Biochemist: The target is the head decoration protein from Phyllobacteriaceae.
Target sequence: MPVSTGSYTPGDMYLGNYPLAVRDITVVSGAGVLVRGTVIGQITSGLKYKTALTASADGSQVPRLILAEDVDATSGDVAAKAYCSGDFDAAKLTFGASITAAAFEAACDAADRPIFIKTLA
Starting binder: SKREIIELFLEAEKDGELEAFLDEDEPISPRMVKIFEALGLEVDPKNMSKEERKAAFNFMMGVMPIMMNQ

Modelled complex:
């Protein structure tokens, strides 16, 4: 059975200098359409995910993971894979409003999460 | 460092600067600016709207418990 590299491989966003790992997460109903590479945060109540936005106050304003596949959670919760370790090119990620690569890196460092965000010159 | 950021945060809380930051009529303290910049936020203390203040505050309050619970 062939494995689709486009579904679980980060393509050109992964720099290859730290081991890549994925985990299972749930994207919360109502989160809308999220593309692969979207930086996501966790809602504290229920532990489901949506796009990290600085303006949120439900916990998801803290960027945590990188969505590994396209998701449409407009009308229901969606199980999906998210990268939980690796080194990534900041320019290839999709950030929600007012979330910067520096803020994502700071949040990962704060949590000792082994996601490293590089801004290539 | 994490320790330096935590110290700034605790001193800001002790001095009432966290609560004052949410009041749009209060000036933004240099200590609060240092905290936000250390957390990767670009802040302009002369031109932060009420909405921008609330967003920066919510982000800080989300990250600081994680950092302090190491």
């Amino acid at each position: 059975m062939p494995v689709s590299t486009g579904s679980y491989t980060p393509g050109d966003m992964y720099l290859g200098n730290y081991p890549l790992a994925v985990r299972d997460i749930t994207v919360v109903s109502g989160a809308g359409v999220l593309v692969r590479g979207t930086v996501i945060g966790q809602i504290t109540s229920g532990l489901k995910y949506k796009t990290a936005l600085t303006a949120s106050a439900d916990g998801s304003q803290v960027p945590r993971l990188i969505l590994a596949e396209d998701v449409d959670a407009t009308s229901g919760d969606v199980a999906a894979k998210a990268y939980c370790s690796g080194d990534f090119d900041a320019a290839k990620l999709t950030f929600g409003a007012s979330i910067t690569a520096a803020a994502f890196e700071a949040a990962c460092d704060a949590a000792d999460r082994p996601i490293f965000i590089k801004t290539l010159a | 460092s994490k320790r330096e950021i935590i110290e700034l945060f605790l001193e800001a809380e002790k001095d009432g600067e966290l609560e004052a930051f949410l009041d749009e009529d209060e000036p933004i303290s240099p200590r609060m600016v240092k905290i936000f910049e250390a957390l990767g936020l670009e802040v302009d203390p002369k031109n932060m709207s009420k909405e921008e203040r609330k967003a920066a505050f919510n982000f800080m309050m989300g990250v600081m418990p994680i950092m302090m619970n190491q």
All the structures and binding effects we discuss are computed, not measured, and could be wrong.
Could you give me your best estimate of whether K2R/V63A/Q70T, one swap on helix 1, one on helix 4 and one at the C-terminal end, strengthens, weakens or preserves binding to the target?

Structural biologist: Weakens, by this estimate, so the parent stays as it is. In the parent model, K2's side chain forms a salt bridge with target D112, hydrogen-bonds to the backbone of target D109, and lies against D109 and A110. V63 rests on target V62, while the Q70 side chain hydrogen-bonds to the backbone of target A110 and touches A111. The variant's own placement is too uncertain to show what replaces these contacts. Arginine keeps the positive charge, whereas alanine and threonine are both smaller than what they replace, so lost contact area is a possible reason. With three swaps made together, none can be singled out.

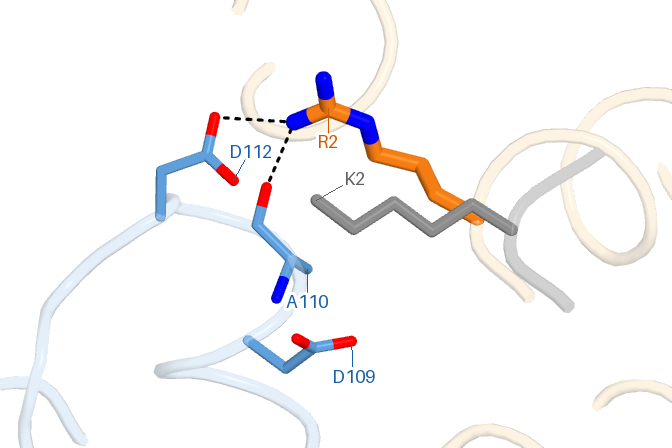
Close-up of K2R, with the old side chain gray, the new one orange, and target residues D109, A110 and D112 blue. Here and below, any dashes link polar atoms that lie close in one sampled model; the discussion ignores those that don't recur across predictions.

Biochemist: Would you kindly tell me whether the L39K variant, on helix 3, is a gain or a loss for binding, in your view?

Structural biologist: Seemingly a loss, going by the prediction, and the parent keeps L39. That leucine sits at the edge of the interface, making only marginal contact with target A102, A103 and A106. Those three alanines form a small, nonpolar patch. Lysine brings a charge to it, and my inference is that the patch offers that charge nothing in return. The model doesn't place K39 reliably, so its new surroundings remain unknown.

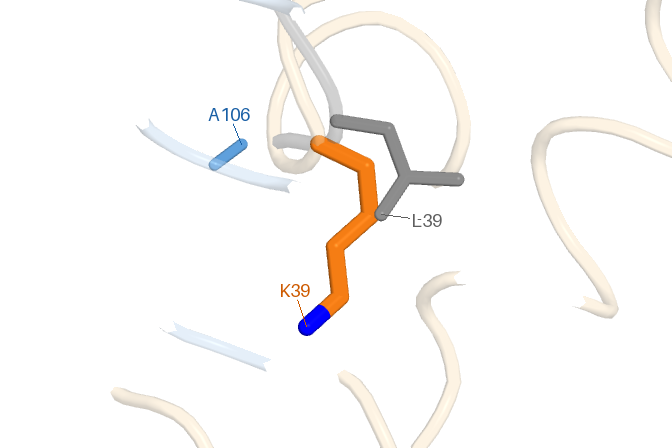
Close-up of L39K, with target residue A106 drawn.

Biochemist: Comment on whether V63L, on helix 4, favours or disfavours binding to the target.

Structural biologist: It does neither, according to the predictions: the variant comes out about level with the parent, which therefore keeps V63. The valine packs against target V62, one nonpolar side chain against another. Leucine is also nonpolar and only a little larger, which probably explains why the swap is tolerated. The detailed contacts of L63 can't be read with confidence.

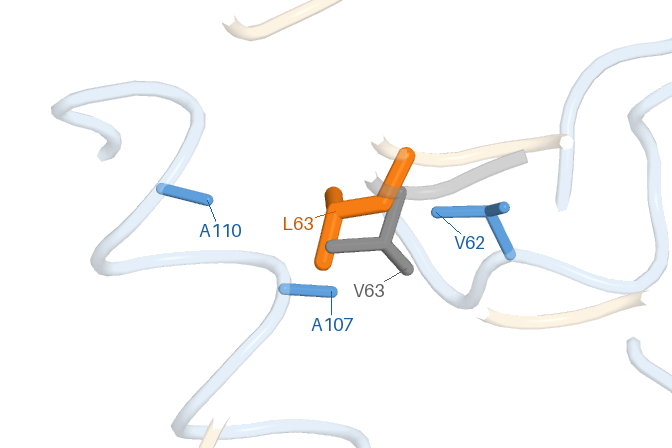
Close-up of V63L, with target residues V62, A107 and A110 drawn.

Biochemist: Does the F59I variant, also on helix 4, weaken or strengthen the association of the binder with the target?

Structural biologist: Weakens it, the model predicts, and F59 stays in the parent. The phenylalanine ring lies against target P63, I99 and A103, so this one side chain covers three nonpolar residues. Isoleucine is nonpolar too, but it is smaller and has no aromatic ring. The likely reason for the loss is that it fills less of that space. No dependable pose exists to show which of the three contacts I59 retains.

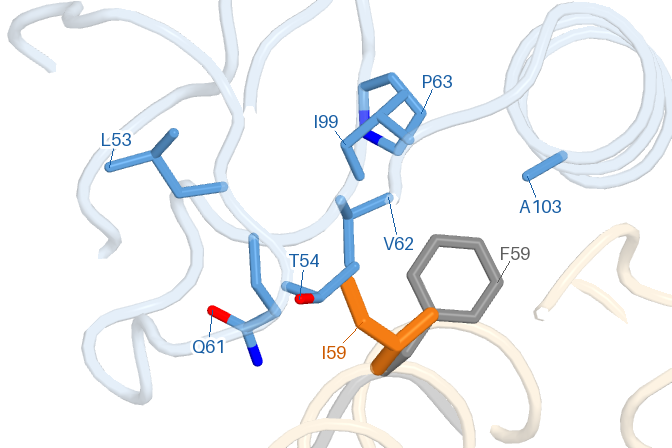
Close-up of F59I, with target residues L53, T54, Q61, V62, P63, I99 and A103 drawn.

Biochemist: Is G62A/V63I/I66F, three swaps along helix 4, harmful or helpful to the complex with the target?

Structural biologist: Harmful, by prediction, so none of the three is carried forward. In the parent, G62 makes slight contact with target Q61 and V62, V63 packs on V62, and I66 packs on A111. All three replacements are larger than the originals and all are nonpolar, so crowding is a reasonable inference. The model can't settle where the new side chains go, and the trial doesn't show which swap does the damage.

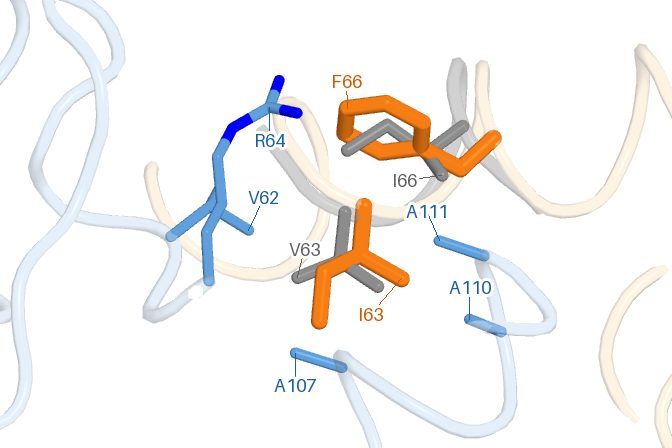
Close-up of I66F and V63I, with target residues V62, R64, A107, A110 and A111 drawn.

Biochemist: Does A55I, near the start of helix 4, compromise recognition of the target?

Structural biologist: No, recognition is predicted to be essentially unaffected, and the parent keeps its own A55. That binder alanine packs on target T54 and on the target's A55, which happens to share its number. The new isoleucine still packs on T54 but loses the target alanine. Elsewhere, binder I66 picks up target R64, while G40 loses its backbone hydrogen bond to T100 and F59 loses I99. A mixture of gains and losses fits a result with no clear direction.

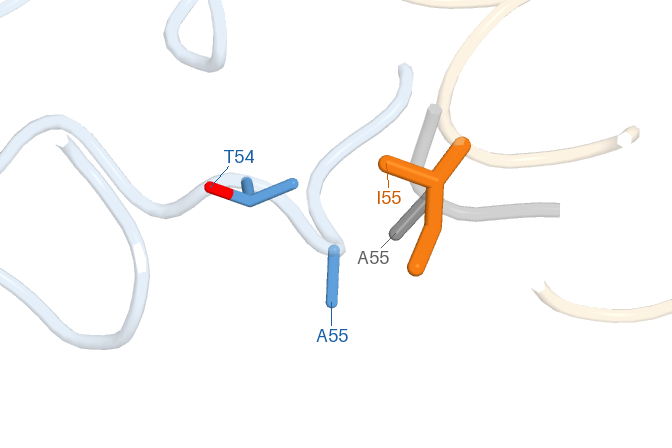
Close-up of A55I, with target residues T54 and A55 drawn.

Biochemist: Could you give me your best estimate of whether A55G, at that same position, strengthens, weakens or preserves binding to the target?

Structural biologist: Strengthens, by this estimate, and by a large margin. A55G joins the parent. The swapped residue itself does less than before: G55 only grazes target T54 and A55, where the binder's alanine packed on both. The gains are in its neighbours. The N58 side chain now hydrogen-bonds to the backbone of target A55, F59 adds packing on T54, and I66 adds packing on V62. I infer that removing the small side chain lets the rest of helix 4 fit the target more closely.

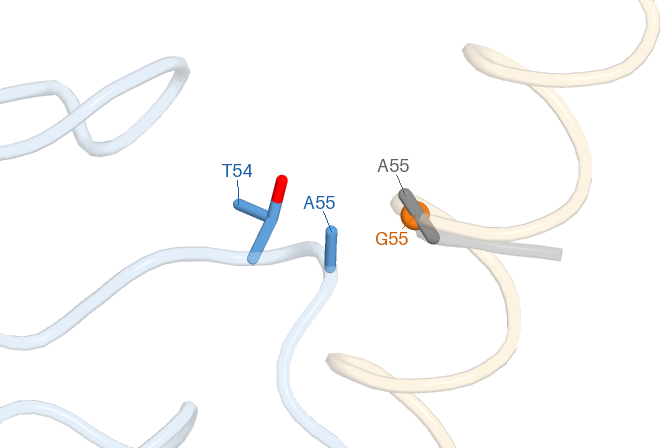
Close-up of A55G, with target residues T54 and A55 drawn.

Biochemist: Would you kindly tell me whether the F59S variant is a gain or a loss for binding, in your view?

Structural biologist: Seemingly a loss, and a large one in the predictions. F59 remains. In the current parent its ring packs on target T54, P63, I99 and A103. Serine is small and polar, so it can't cover that mostly nonpolar surface, which is the probable cause. Isoleucine also lost ground here, against the earlier parent. The model offers no trustworthy position for S59.

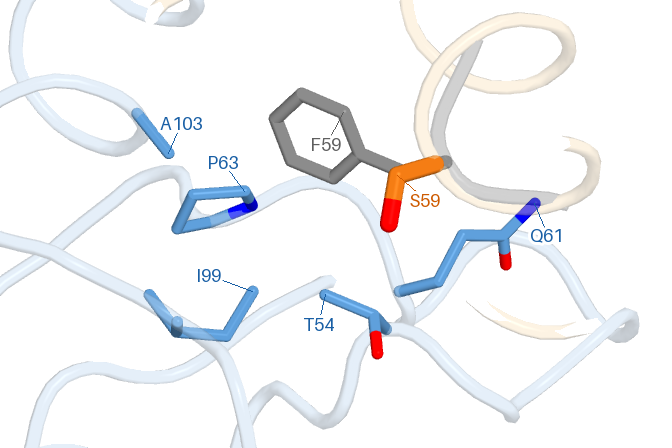
Close-up of F59S, the variant laid onto the earlier design's pose, with target residues T54, Q61, P63, I99 and A103 drawn.

Biochemist: Comment on whether L41F, in the loop ahead of helix 4, favours or disfavours binding to the target.

Structural biologist: It disfavours binding, strongly so in the prediction, and the parent keeps L41. The leucine has only light contact with target T54, S98 and A103. F41 gains real packing on T54, yet its neighbours pay for it: N58 loses the side-chain hydrogen bond to the backbone of target A55, F59 loses T54, and I66 loses V62. Those are the very contacts that appeared with A55G. The bulkier ring probably disturbs the close fit around it.

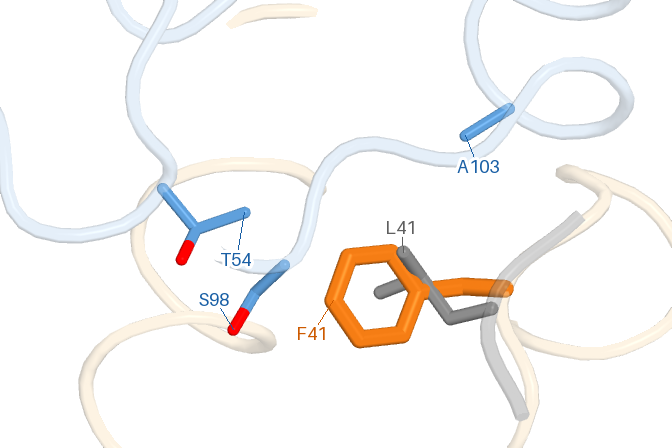
Close-up of L41F, with target residues T54, S98 and A103 drawn.

Biochemist: Does the I6K/E13K/L41F variant, which adds two lysines on helix 1 to that loop swap, weaken or strengthen the association of the binder with the target?

Structural biologist: Weakens it, again by a large predicted margin, and nothing is carried forward. Positions 6 and 13 have no lasting contact with the target before or after the swaps. F41 once more packs on T54, while F59 loses T54 and I66 loses V62. L41F alone is already enough for a large predicted loss, so the lysines clearly don't rescue it. Whether they add any harm of their own can't be told.

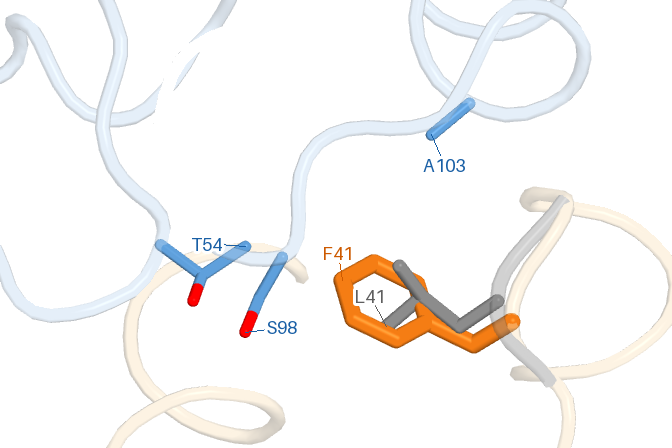
Close-up of L41F, with target residues T54, S98 and A103 drawn.

Biochemist: Is I6K/I66D/M67Q, one swap on helix 1 and two on helix 4, harmful or helpful to the complex with the target?

Structural biologist: Harmful, and the predicted drop is large, so the parent is unchanged. I6 has no steady contact with the target, but I66 packs on target V62 and A111, and M67 packs on A110. Aspartate puts a charge, and glutamine a polar group, where nonpolar side chains meet a nonpolar surface. That mismatch is a likely reason, though the trial can't divide the blame, and the new side chains have no reliable placement.

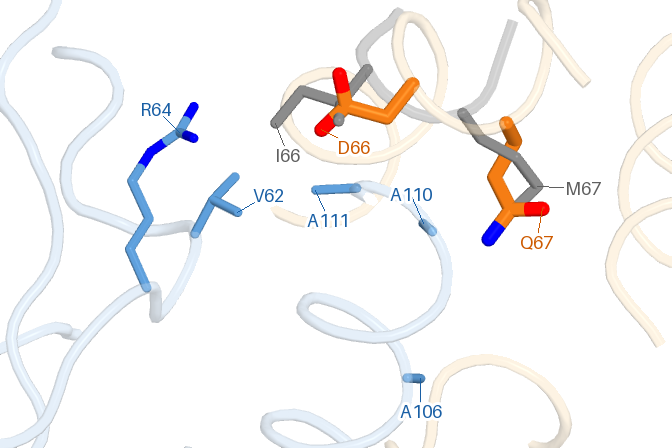
Close-up of I66D and M67Q, with target residues V62, R64, A106, A110 and A111 drawn.

Biochemist: Does L39V, back on helix 3, compromise recognition of the target?

Structural biologist: Yes, recognition is predicted to be badly compromised, and L39 stays. Its contacts with target A102, A103 and A106 are marginal, so the size of the drop is surprising. Valine remains nonpolar but is shorter, and perhaps it no longer fills the space leucine does. The contacts alone don't account for so large an effect, and V39 has no confident placement to help.

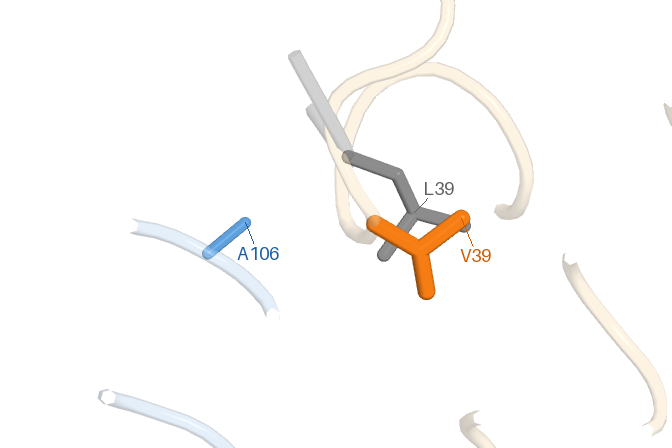
Close-up of L39V, with target residue A106 drawn.

Biochemist: Could you give me your best estimate of whether M67Q, now on its own, strengthens, weakens or preserves binding to the target?

Structural biologist: Weakens, by this estimate, and severely. The parent keeps M67, whose long nonpolar side chain packs on target A110. Glutamine is of similar length but polar, so the change in polarity is the likelier culprit. This trial shows that M67Q is enough by itself for a large predicted loss. How Q67 would sit is left unresolved.

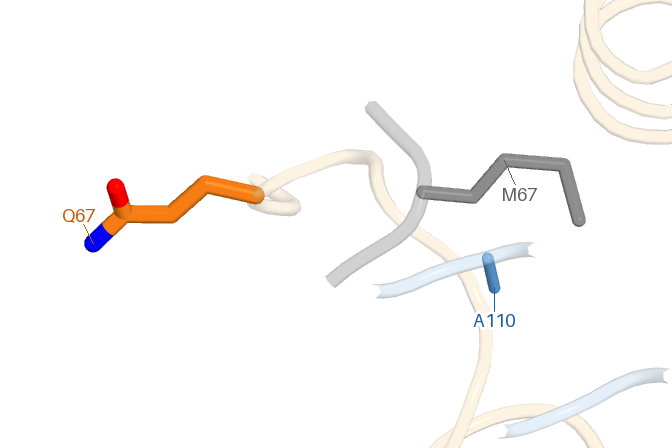
Close-up of M67Q, the variant laid onto the earlier design's pose, with target residue A110 drawn.

Biochemist: Would you kindly tell me whether the F36L/E37Q/A56H variant, two swaps on helix 3 and one on helix 4, is a gain or a loss for binding, in your view?

Structural biologist: Seemingly a gain, a plain one by prediction, and all three swaps enter the parent. None of these positions has steady contact with the target, either before or after. The contacts therefore don't explain the improvement. Because the swaps arrive together, the credit can't be assigned to any one of them.

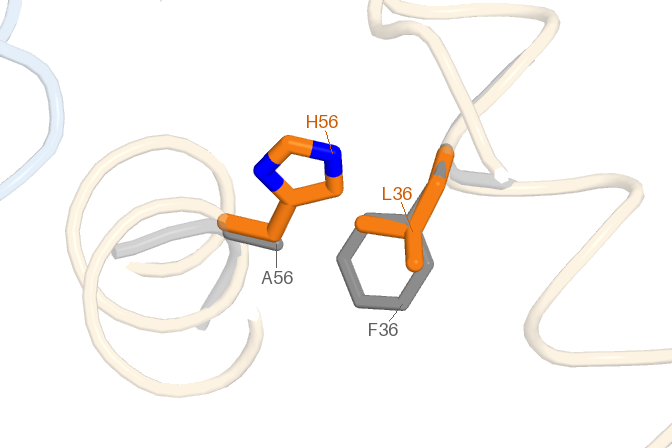
Close-up of A56H and F36L, with no target residue close enough to be drawn.

Biochemist: Comment on whether M67Q, tried in this new parent, favours or disfavours binding to the target.

Structural biologist: It disfavours binding, and the predicted loss is again large, so M67 stays. The methionine still packs on target A110 in the new parent, and the same inference holds: a polar side chain suits this nonpolar contact poorly. The three newly added swaps don't make glutamine acceptable here. Its pose is still uncertain.

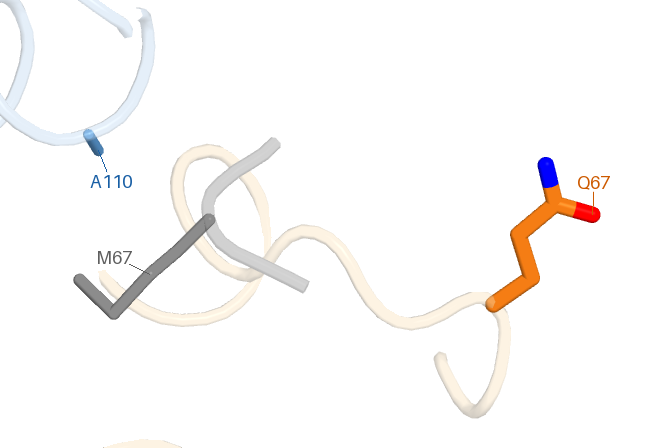
Close-up of M67Q, the variant laid onto the earlier design's pose, with target residue A110 drawn.

Biochemist: Does the G40F variant, in the loop after helix 3, weaken or strengthen the association of the binder with the target?

Structural biologist: Weakens it, by a large predicted margin, and G40 is retained. The glycine's backbone hydrogen-bonds to target T100. F40 packs on target A103 instead, and that hydrogen bond is gone. The neighbours shift as well: K2 gains a hydrogen bond to the backbone of A110 but loses packing on D109, and N58 gains one to the backbone of T54 but loses packing on A55 and S56. F59 adds A106. Phenylalanine's bulk probably forces this rearrangement, and the new contacts don't appear to repay it.

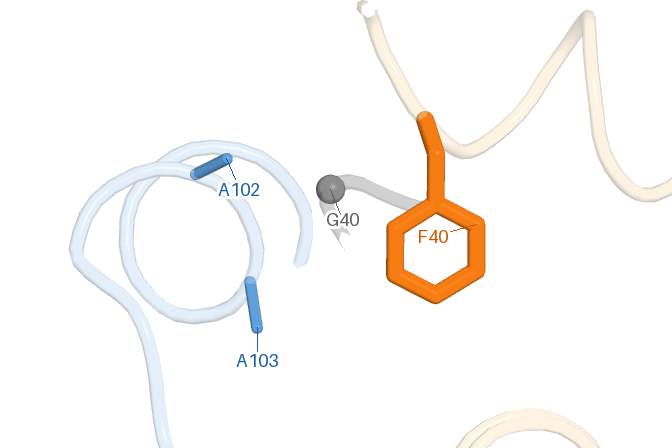
Close-up of G40F, with target residues A102 and A103 drawn.

Biochemist: Is K54Q, at the start of helix 4, harmful or helpful to the complex with the target?

Structural biologist: Helpful, plainly so in the prediction, and Q54 joins the parent. Neither the lysine nor the glutamine has steady contact with the target. The swap removes a positive charge, but nothing in the contacts shows why that should help.

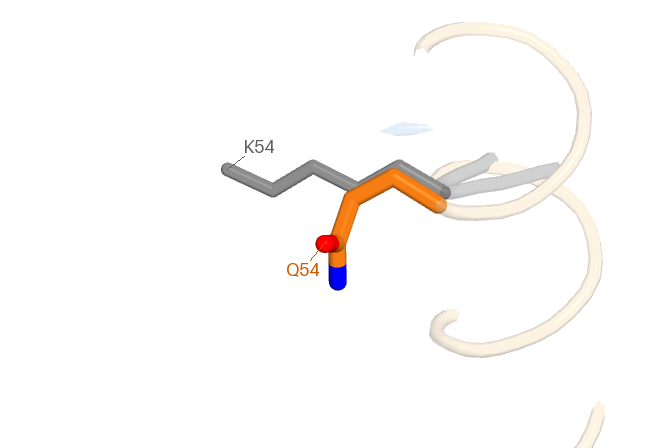
Close-up of K54Q, with no target residue close enough to be drawn.

Biochemist: Which design stands as the best overall?

Structural biologist: This latest parent, which carries F36L, E37Q, K54Q, A55G and A56H. It is predicted to bind far better than the starting design.
Final binder: SKREIIELFLEAEKDGELEAFLDEDEPISPRMVKILQALGLEVDPKNMSKEERQGHFNFMMGVMPIMMNQ

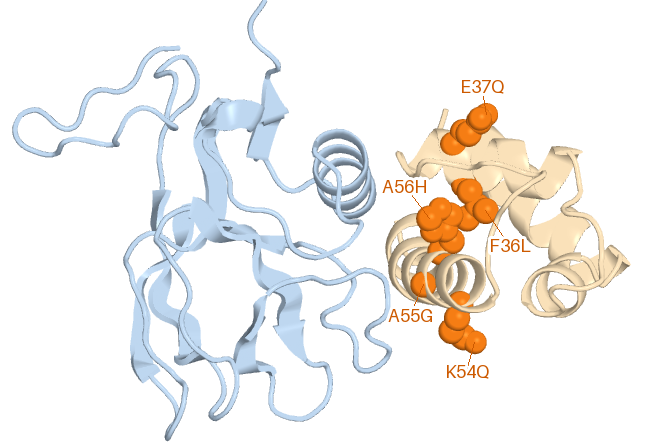
The whole final complex, with the target pale blue, the binder pale orange, and the side chains that differ from the start shown as orange spheres.

Biochemist: What does this target want from a binder?

Structural biologist: The predictions favor a snug, mostly nonpolar helix 4. Position 59 wants a large aromatic side chain against target T54, P63, I99 and A103, since both isoleucine and serine lose ground. Position 67 wants a nonpolar side chain such as methionine against A110, and glutamine fails there repeatedly. Position 63 accepts valine or leucine beside V62. Position 66 holds isoleucine against V62 and A111; its phenylalanine and aspartate variants lose, but only alongside other swaps.

Biochemist: And around that helix?

Structural biologist: Position 55 does best as glycine, while isoleucine there is merely neutral against the original alanine. N58 is never varied, but its hydrogen bonds to target A55 and Q61 argue for keeping it. K2 offers a positive charge to D112, though its only swap comes in a losing group. Position 40 favors glycine, which leaves its backbone free to meet T100, and positions 39 and 41 favor leucine.

Biochemist: What should a designer avoid?

Structural biologist: Polar or charged side chains against the target's nonpolar patches, and bulky rings at 40 and 41, where a new contact costs several old ones. Positions away from the interface still deserve trials: K54Q and the F36L/E37Q/A56H group are both predicted to help, for reasons the contacts don't reveal.